Designing a nanobody against a DUF3846 domain protein

The target is a DUF3846 domain-containing protein from Actinomycetes. The site is mostly helical, with a few loop residues, and mixes nonpolar and polar side chains.

Target sequence: MTTTTRLAVKVTPDGRTERLDLGADAYPVLSGAVEGLIEPVTLTADLEFYVNEDGWAQFGGAHRNPTAEAAQWAILGGANLIVGPAVFTGGLDEEGETLGLSEEHAQQIEQLAAAVRGAA

Starting nanobody: QLQLQESGPGLVKPSETLSLTCTVSGGPVTDILMPMSWIRQPPGKGLEWIGHIYANGRSNYNPSLKNRVTISVDTSKNQFSLKLSSVTAADTAVYYCARTVGLFLYLYSRGQGTLVTVSS

Predicted starting complex, target first:
């Protein structure tokens, strides 16, 4: 099996996950997955997620993303409301390019999303 | 499957320190996104959140208990622990360790619980 070299995990508001390959140019993958212009949320040097920059206007409050909110809370100790899909990635390289997730981070994100789904 | 097992003395004398250990198997004790929590249920009462600790060491405690509570992690033993000082009969309860989302909105995994009685 070919492993993804630049791994991302998309998490939808209902807690479903999808692994994505960011490829050589991450922007089209990120923009497509969040359905618009991207806005980063930095968690650590090695972990970020992207959301739709206009997500509140486009998705509204009915499509909050509790998985992404929980991730912010876990790392930052506070959380903005997150609406719509969130795409988790690694950090940035020294040129500002988006890095892929480690397998460990991807599994942790998938397990968090599963916990959110299981509570429904 | 993450498995959690509480251990410690079932009987603690008033004014002493209640000390419990949670041993984790089936996965690491730390997870960057899901904290480890201590919860208790006094006889005839509902569940009471005691506190939690994240992988980065950040802890939050129930304000009513925070002056008496310490939660810590030993990654080398894959354990986390609770110390509750200056106990009284009011601290008699079934104590649970759990991996949770947020404070304890969702229980990802929970131990079977251990009764601790505070009595002369």
């Amino acid at each position: 099996m070919t492993t993804t070299t630049r791994l991302a995990v998309k998490v939808t508001p209902d807690g479903r996950t999808e692994r994505l390959d960011l490829g050589a140019d991450a922007y089209p993958v990120l923009s497509g997955a969040v359905e618009g212009l991207i806005e980063p949320v930095t968690l650590t040097a090695d972990l970020e997620f992207y959301v739709n920059e206009d997500g509140w206007a486009q998705f509204g409050g009915a499509h909050r993303n509790p998985t992404a909110e929980a991730a912010q809370w876990a790392i930052l100790g506070g959380a903005n409301l997150i609406v719509g899909p969130a795409v988790f990635t690694g950090g940035l390289d020294e040129e500002g390019e988006t890095l892929g997730l480690s397998e460990e981070h991807a599994q942790q994100i998938e397990q968090l999303a599963a916990a959110v789904r299981g509570a429904a | 499957q993450l498995q959690l097992q509480e251990s410690g003395p079932g009987l603690v004398k008033p004014s002493e320190t209640l000390s419990l250990t949670c041993t984790v198997s089936g996965g690491p004790v730390t997870d960057i996104l899901m904290p480890m929590s201590w919860i208790r249920q006094p006889p005839g009462k509902g569940l009471e959140w005691i506190g939690h600790i994240y992988a980065n060491g950040r802890s939050n405690y129930n304000p009513s208990l925070k002056n008496r509570v310490t939660i810590s992690v030993d990654t080398s033993k894959n354990q986390f622990s609770l110390k509750l000082s200056s106990v009284t009969a009011a601290d008699t309860a079934v104590y649970y360790c759990a991996r949770t989302v947020g404070l304890f909105l969702y229980l990802y995994s929970r131990g079977q619980g251990t009764l601790v009685t505070v009595s002369s």

Numbering runs sequentially along each chain, without an antibody scheme. Target residues are called so; all others belong to the nanobody, whose binding loops are CDR1, CDR2 and CDR3. All structures and binding changes come from computer prediction, not laboratory measurement.

Variant 1. Problem: The starting design, the first running best, has no reliable placement on the target. What does changing isoleucine 32 to glutamine in CDR1 do? Solution: The swap is computed to be unfavorable and is dropped. Placement stays uncertain, so contacts offer no explanation.

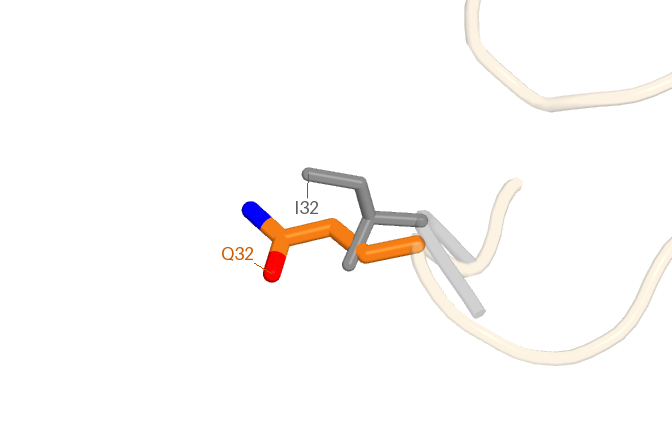
Isoleucine 32 to glutamine, with the old binder overlaid on the new pose, the old side chain gray and the new orange; target residues, blue elsewhere, are too distant to draw. Dashes in these pictures mark polar contacts in a single prediction; the text follows the consensus of the predictions, so the two can differ.

Variant 2. Problem: What about isoleucine 32 to proline, with valine 101 to leucine and glycine 102 to alanine in CDR3? Solution: This is a predicted loss, and the start remains the running best. Neither design docks reliably enough to show why.

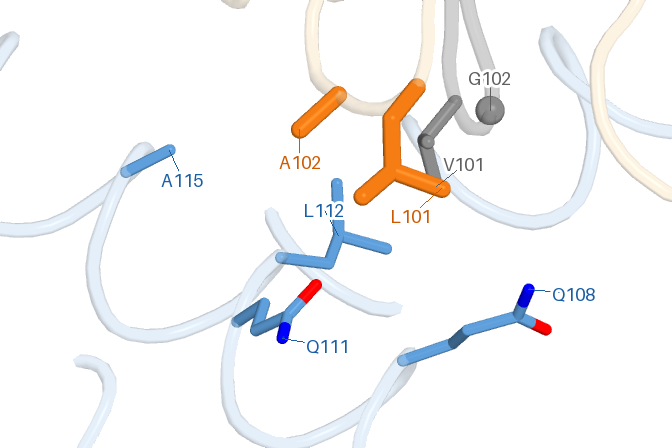
Valine 101 to leucine and glycine 102 to alanine, old binder overlaid on the new pose, near target Gln111 and Leu112.

Variant 3. Problem: Does arginine 58 to asparagine, which removes a positive charge from CDR2, matter? Solution: It is computed to be neutral and is not kept. The pose remains unresolved.

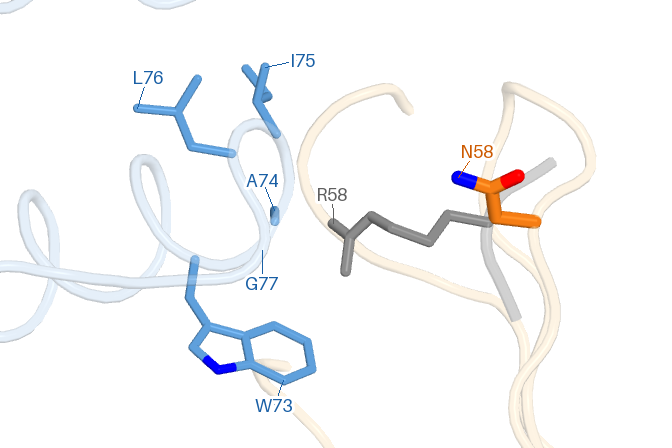
Arginine 58 to asparagine near target Trp73, Ala74 and Ile75.

Variant 4. Problem: Asp31 in CDR1 has no assignable contacts. What follows from aspartate 31 to histidine? Solution: A predicted gain makes this the running best. The nanobody now has a defined pose, with His31 lying against target Gln108 and hydrogen-bonding to target Gln111. Histidine probably suits these glutamines because its ring offers both a flat surface and polar nitrogens.

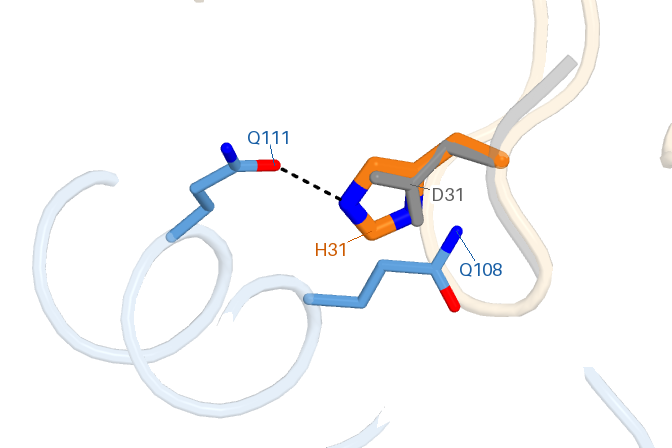
Aspartate 31 to histidine beside target Gln108 and Gln111.

Variant 5. Problem: His31 meets those glutamines, while Val101, Tyr106 and Tyr108 touch target Leu112, Ala119 and Ala115, respectively. How do histidine 31 to tyrosine, valine 101 to alanine, tyrosine 106 to phenylalanine and tyrosine 108 to histidine fare together? Solution: The variant is expected to be a much weaker binder and is discarded. Its pose becomes uncertain, perhaps because several contacts along one helix change at once.

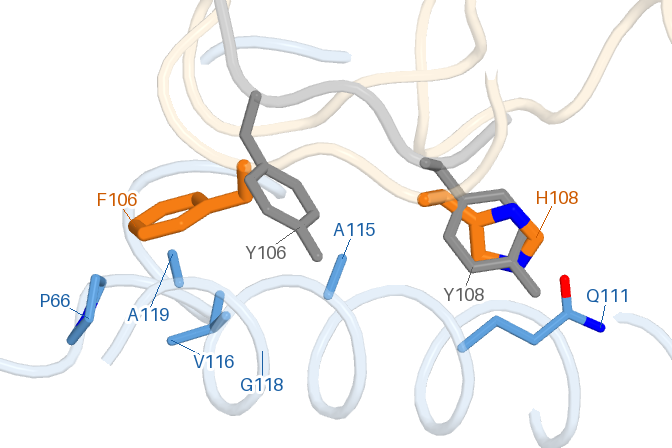
Tyrosine 106 to phenylalanine and tyrosine 108 to histidine near target Ala115 and Ala119.

Variant 6. Problem: Tyr108 rests on target Ala115. What does tyrosine 108 to histidine do alone? Solution: It brings a predicted loss and is dropped. His108 still meets target Ala115, so the contacts leave this unexplained. The larger loss in variant 5 suggests that its other swaps added harm.

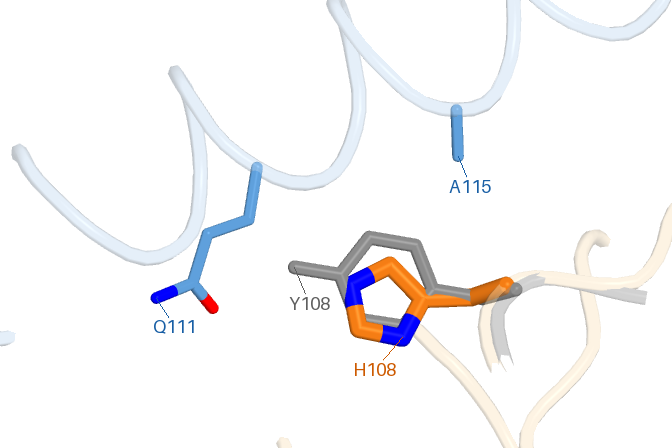
Tyrosine 108 to histidine beside target Gln111 and Ala115.

Variant 7. Problem: Met34 touches target Gln111 and Leu112, Leu103 target Trp73, and Tyr106 target Ala119; Asn60 has no consistent partner. What comes of methionine 34 to histidine, asparagine 60 to methionine, leucine 103 to tyrosine and tyrosine 106 to tryptophan? Solution: The set is computed to be strongly unfavorable and is rejected. No dependable pose remains. A ring may fit poorly where flexible Met34 sits, but no swap is isolated.

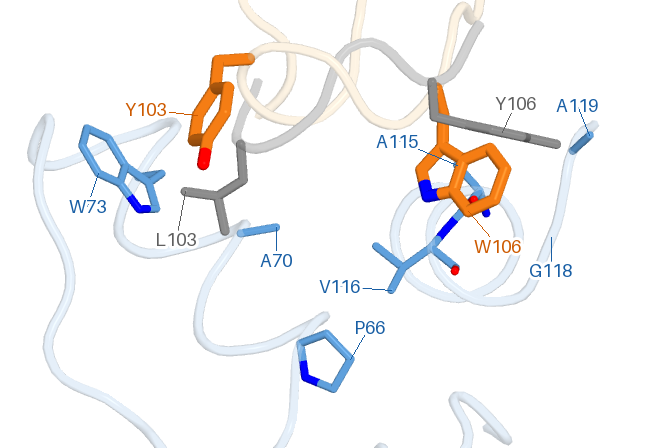
Tyrosine 106 to tryptophan and leucine 103 to tyrosine near target Trp73, Val116 and Ala119.

Variant 8. Problem: His31, Met34 and Tyr106 line the target's last helix, and Arg58 hydrogen-bonds to the backbone of target Trp73 and Ala74. What happens with histidine 31 to tyrosine, methionine 34 to phenylalanine, arginine 58 to leucine and tyrosine 106 to histidine? Solution: The predicted loss is large, and the running best stands. Docking becomes unreliable. Leucine's side chain cannot donate arginine's hydrogen bonds, one possible cause among several.

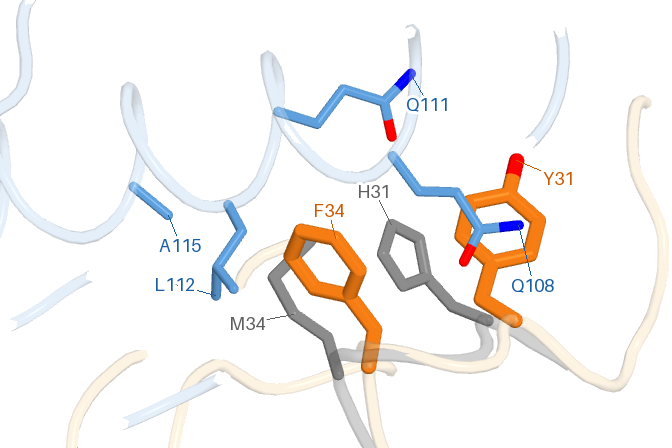
Methionine 34 to phenylalanine and histidine 31 to tyrosine near target Gln108, Gln111 and Leu112.

Variant 9. Problem: In CDR3, Leu103 leans on target Trp73, while Phe104 and Leu105 make no lasting contact. What is the effect of leucine 103 to tyrosine, phenylalanine 104 to isoleucine and leucine 105 to aspartate? Solution: The variant is expected to be a stronger binder, and all three swaps carry forward. None of the new residues touches the target consistently, so the benefit may be indirect, perhaps through loop shape.

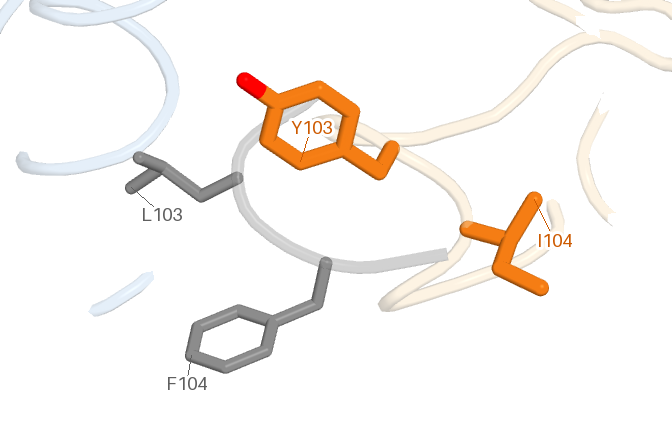
Leucine 103 to tyrosine and phenylalanine 104 to isoleucine, old binder overlaid on the new pose, with no target residue near enough to draw.

Variant 10. Problem: Gly57 in CDR2 has no regular target partner. What does glycine 57 to leucine do? Solution: Predicted binding is about unchanged, and glycine stays. The added side chain finds no partner either, which probably explains the result.

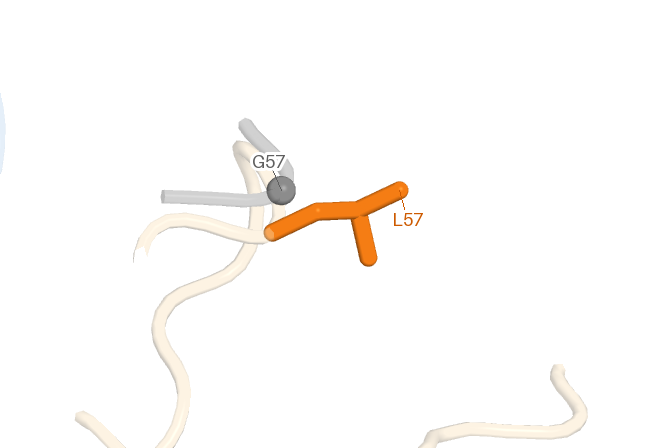
Glycine 57 to leucine, with no target residue in drawing range.

Variant 11. Problem: Thr30 in CDR1 makes no persistent contact. How does threonine 30 to asparagine fare? Solution: It is computed to be neutral and is not adopted. Asn30 only grazes target Gln108, apparently too lightly to matter.

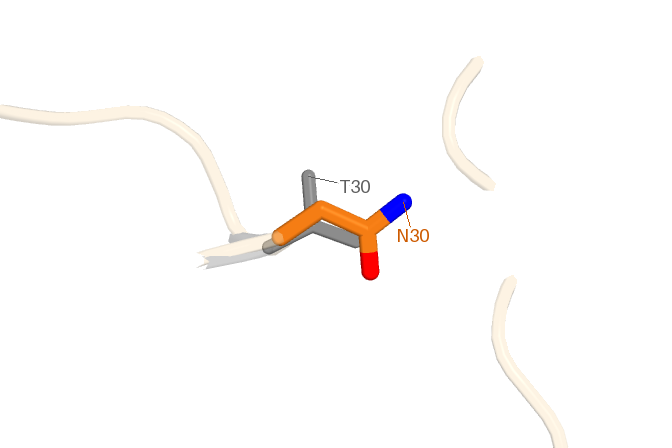
Threonine 30 to asparagine, with no target residue close enough to show.

Variant 12. Problem: Tyr54 in CDR2 touches target Ala74, Val101 target Leu112, and Tyr108 target Gln111 and Ala115. What follows from tyrosine 54 to phenylalanine, valine 101 to leucine and tyrosine 108 to phenylalanine? Solution: The combination is computed to be unfavorable and is dropped. Phe54 and the unchanged His52 reach target Trp73. However, Leu101 moves from target Leu112 to target Val116, which Tyr106 no longer touches, and Phe108 leaves target Ala115. Even these conservative swaps seem to disturb how CDR3 fits the helix.

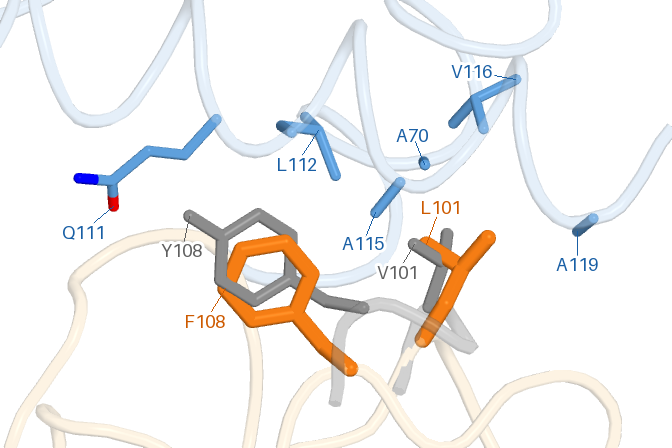
Valine 101 to leucine and tyrosine 108 to phenylalanine near target Gln111, Leu112, Ala115 and Val116.

Variant 13. Problem: Leu33 nestles among target Ala71, Ile75, Ile109 and Leu112. Arg58 bonds to the target backbone, Val101 meets target Leu112, and Tyr106 covers target Ala115, Val116 and Ala119. What about leucine 33 to isoleucine, arginine 58 to tyrosine, valine 101 to lysine and tyrosine 106 to valine? Solution: A far weaker binder is expected, so none is kept. The pose is no longer trustworthy. A charge facing a nonpolar patch and the removal of a broad ring could both contribute.

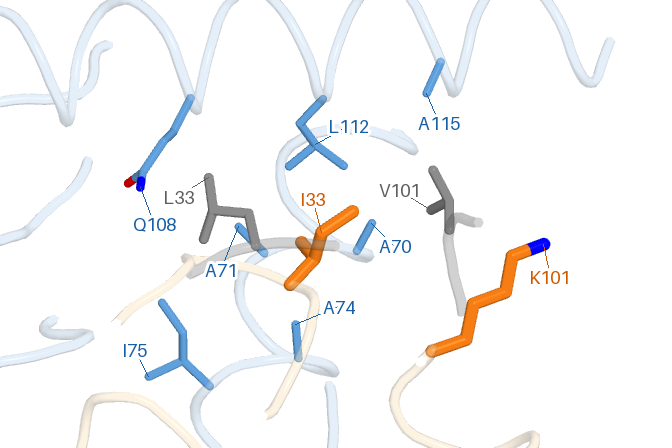
Leucine 33 to isoleucine and valine 101 to lysine near target Ala71, Ile75 and Leu112.

Variant 14. Problem: Pro28 and Gly102 lack stable contacts, Leu107 brushes target Ala115, and Tyr108 lies on target Gln111 and Ala115. What results from proline 28 to serine, glycine 102 to proline, leucine 107 to isoleucine and tyrosine 108 to aspartate? Solution: A large predicted gain makes this the running best. Ser28 and Ile107 have no steady partners, Pro102 skims target Trp73, and Asp108 touches target Ala115. Elsewhere, Tyr103 gains a hydrogen bond to target Glu69, and the backbones of Thr30 and Ile32 bond to target Gln108. Ile32 stops packing on that glutamine, His31 loses a bond to its backbone, and Arg58 loses one to the backbone of target Trp73. The loops seem to reseat, perhaps as proline stiffens CDR3, though no single swap can be credited.

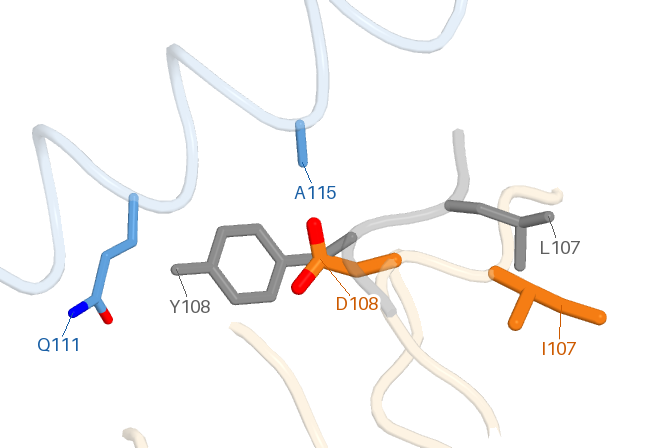
Tyrosine 108 to aspartate and leucine 107 to isoleucine beside target Gln111 and Ala115.

Variant 15. Problem: Leu33 occupies its nonpolar pocket, Met34 touches target Gln111 and Leu112, Pro102 skims target Trp73, and Tyr106 covers target Ala115, Gly118 and Ala119. How do leucine 33 to phenylalanine, methionine 34 to isoleucine, proline 102 to leucine and tyrosine 106 to histidine fare? Solution: They are computed to be strongly unfavorable and are discarded. Phe33 additionally reaches target Leu47, Ala74 and Gln108, and Leu102 presses on target Trp73. Yet Ile34 keeps only target Leu112, His106 keeps only target Ala119, and the backbone bonds from Thr30 and Ile32 vanish. Added bulk may displace CDR1; touching more residues need not mean fitting better.

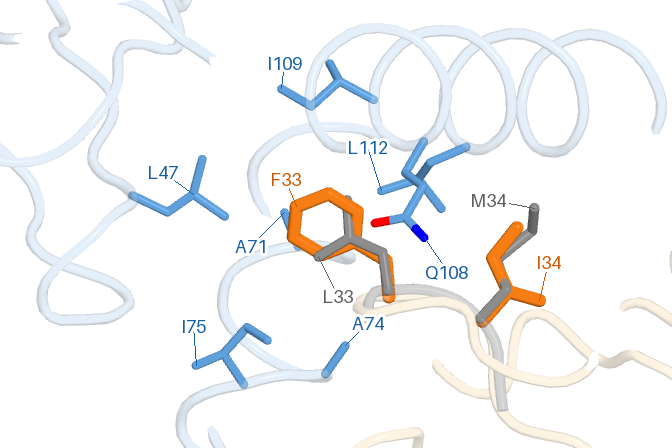
Leucine 33 to phenylalanine and methionine 34 to isoleucine near target Leu47, Ile75, Gln108 and Leu112.

Variant 16. Problem: Tyr103 hydrogen-bonds to target Glu69 and lies against it and target Ala70, Trp73 and Ala79. What does tyrosine 103 to glycine do? Solution: The predicted loss is large, so tyrosine stays. Gly103 retains only a faint touch on target Trp73. This lone swap suggests that tyrosine anchors the present loop, although glycine's flexibility may also hurt.

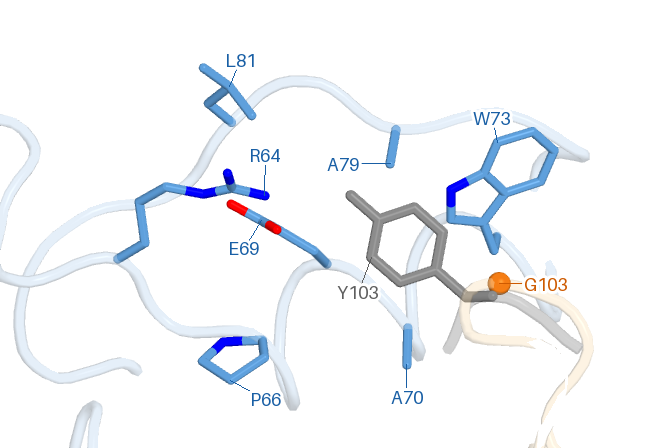
Tyrosine 103 to glycine near target Glu69, Ala70, Trp73 and Ala79.

The overall best is variant 14, which includes the swaps of variants 4 and 9. It has a confidently modelled interface and is expected to be a much stronger binder than the start.

Final nanobody: QLQLQESGPGLVKPSETLSLTCTVSGGSVTHILMPMSWIRQPPGKGLEWIGHIYANGRSNYNPSLKNRVTISVDTSKNQFSLKLSSVTAADTAVYYCARTVPYIDYIDSRGQGTLVTVSS

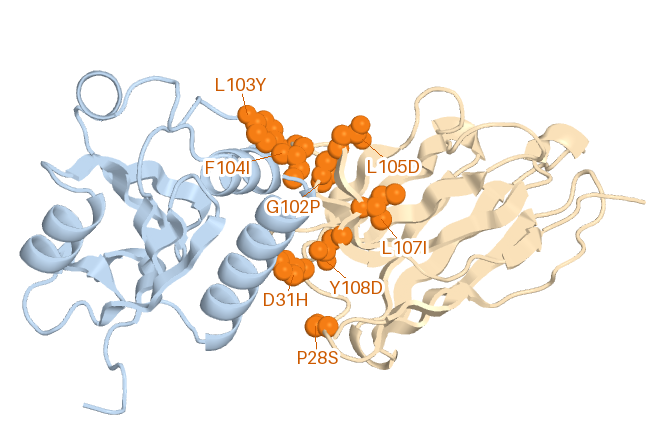
The final complex, with the target pale blue, the nanobody pale orange and side chains that differ from the start as orange spheres.

The predictions favor a CDR1 with histidine at 31 against target Gln108 and Gln111, and backbone hydrogen bonds from positions 30 and 32 to target Gln108. Moderately sized nonpolar side chains, Leu33, Met34 and Val101, gather around target Leu112, while Tyr54 and the hydrogen-bond donor Arg58 meet target Ala74. In CDR3, the favored arrangement has Pro102, tyrosine at 103 against target Glu69 and Trp73, Ile104 on target Val116, and Tyr106 over the small residues ending the helix, with Asp108 on target Ala115.

Single swaps support His31 and Tyr103 most directly; the rest is inferred from contacts and grouped changes. The predictions argue against glycine at 103, histidine at 108, and changing several of the contact residues at 31, 33, 34, 58, 101 and 106 together.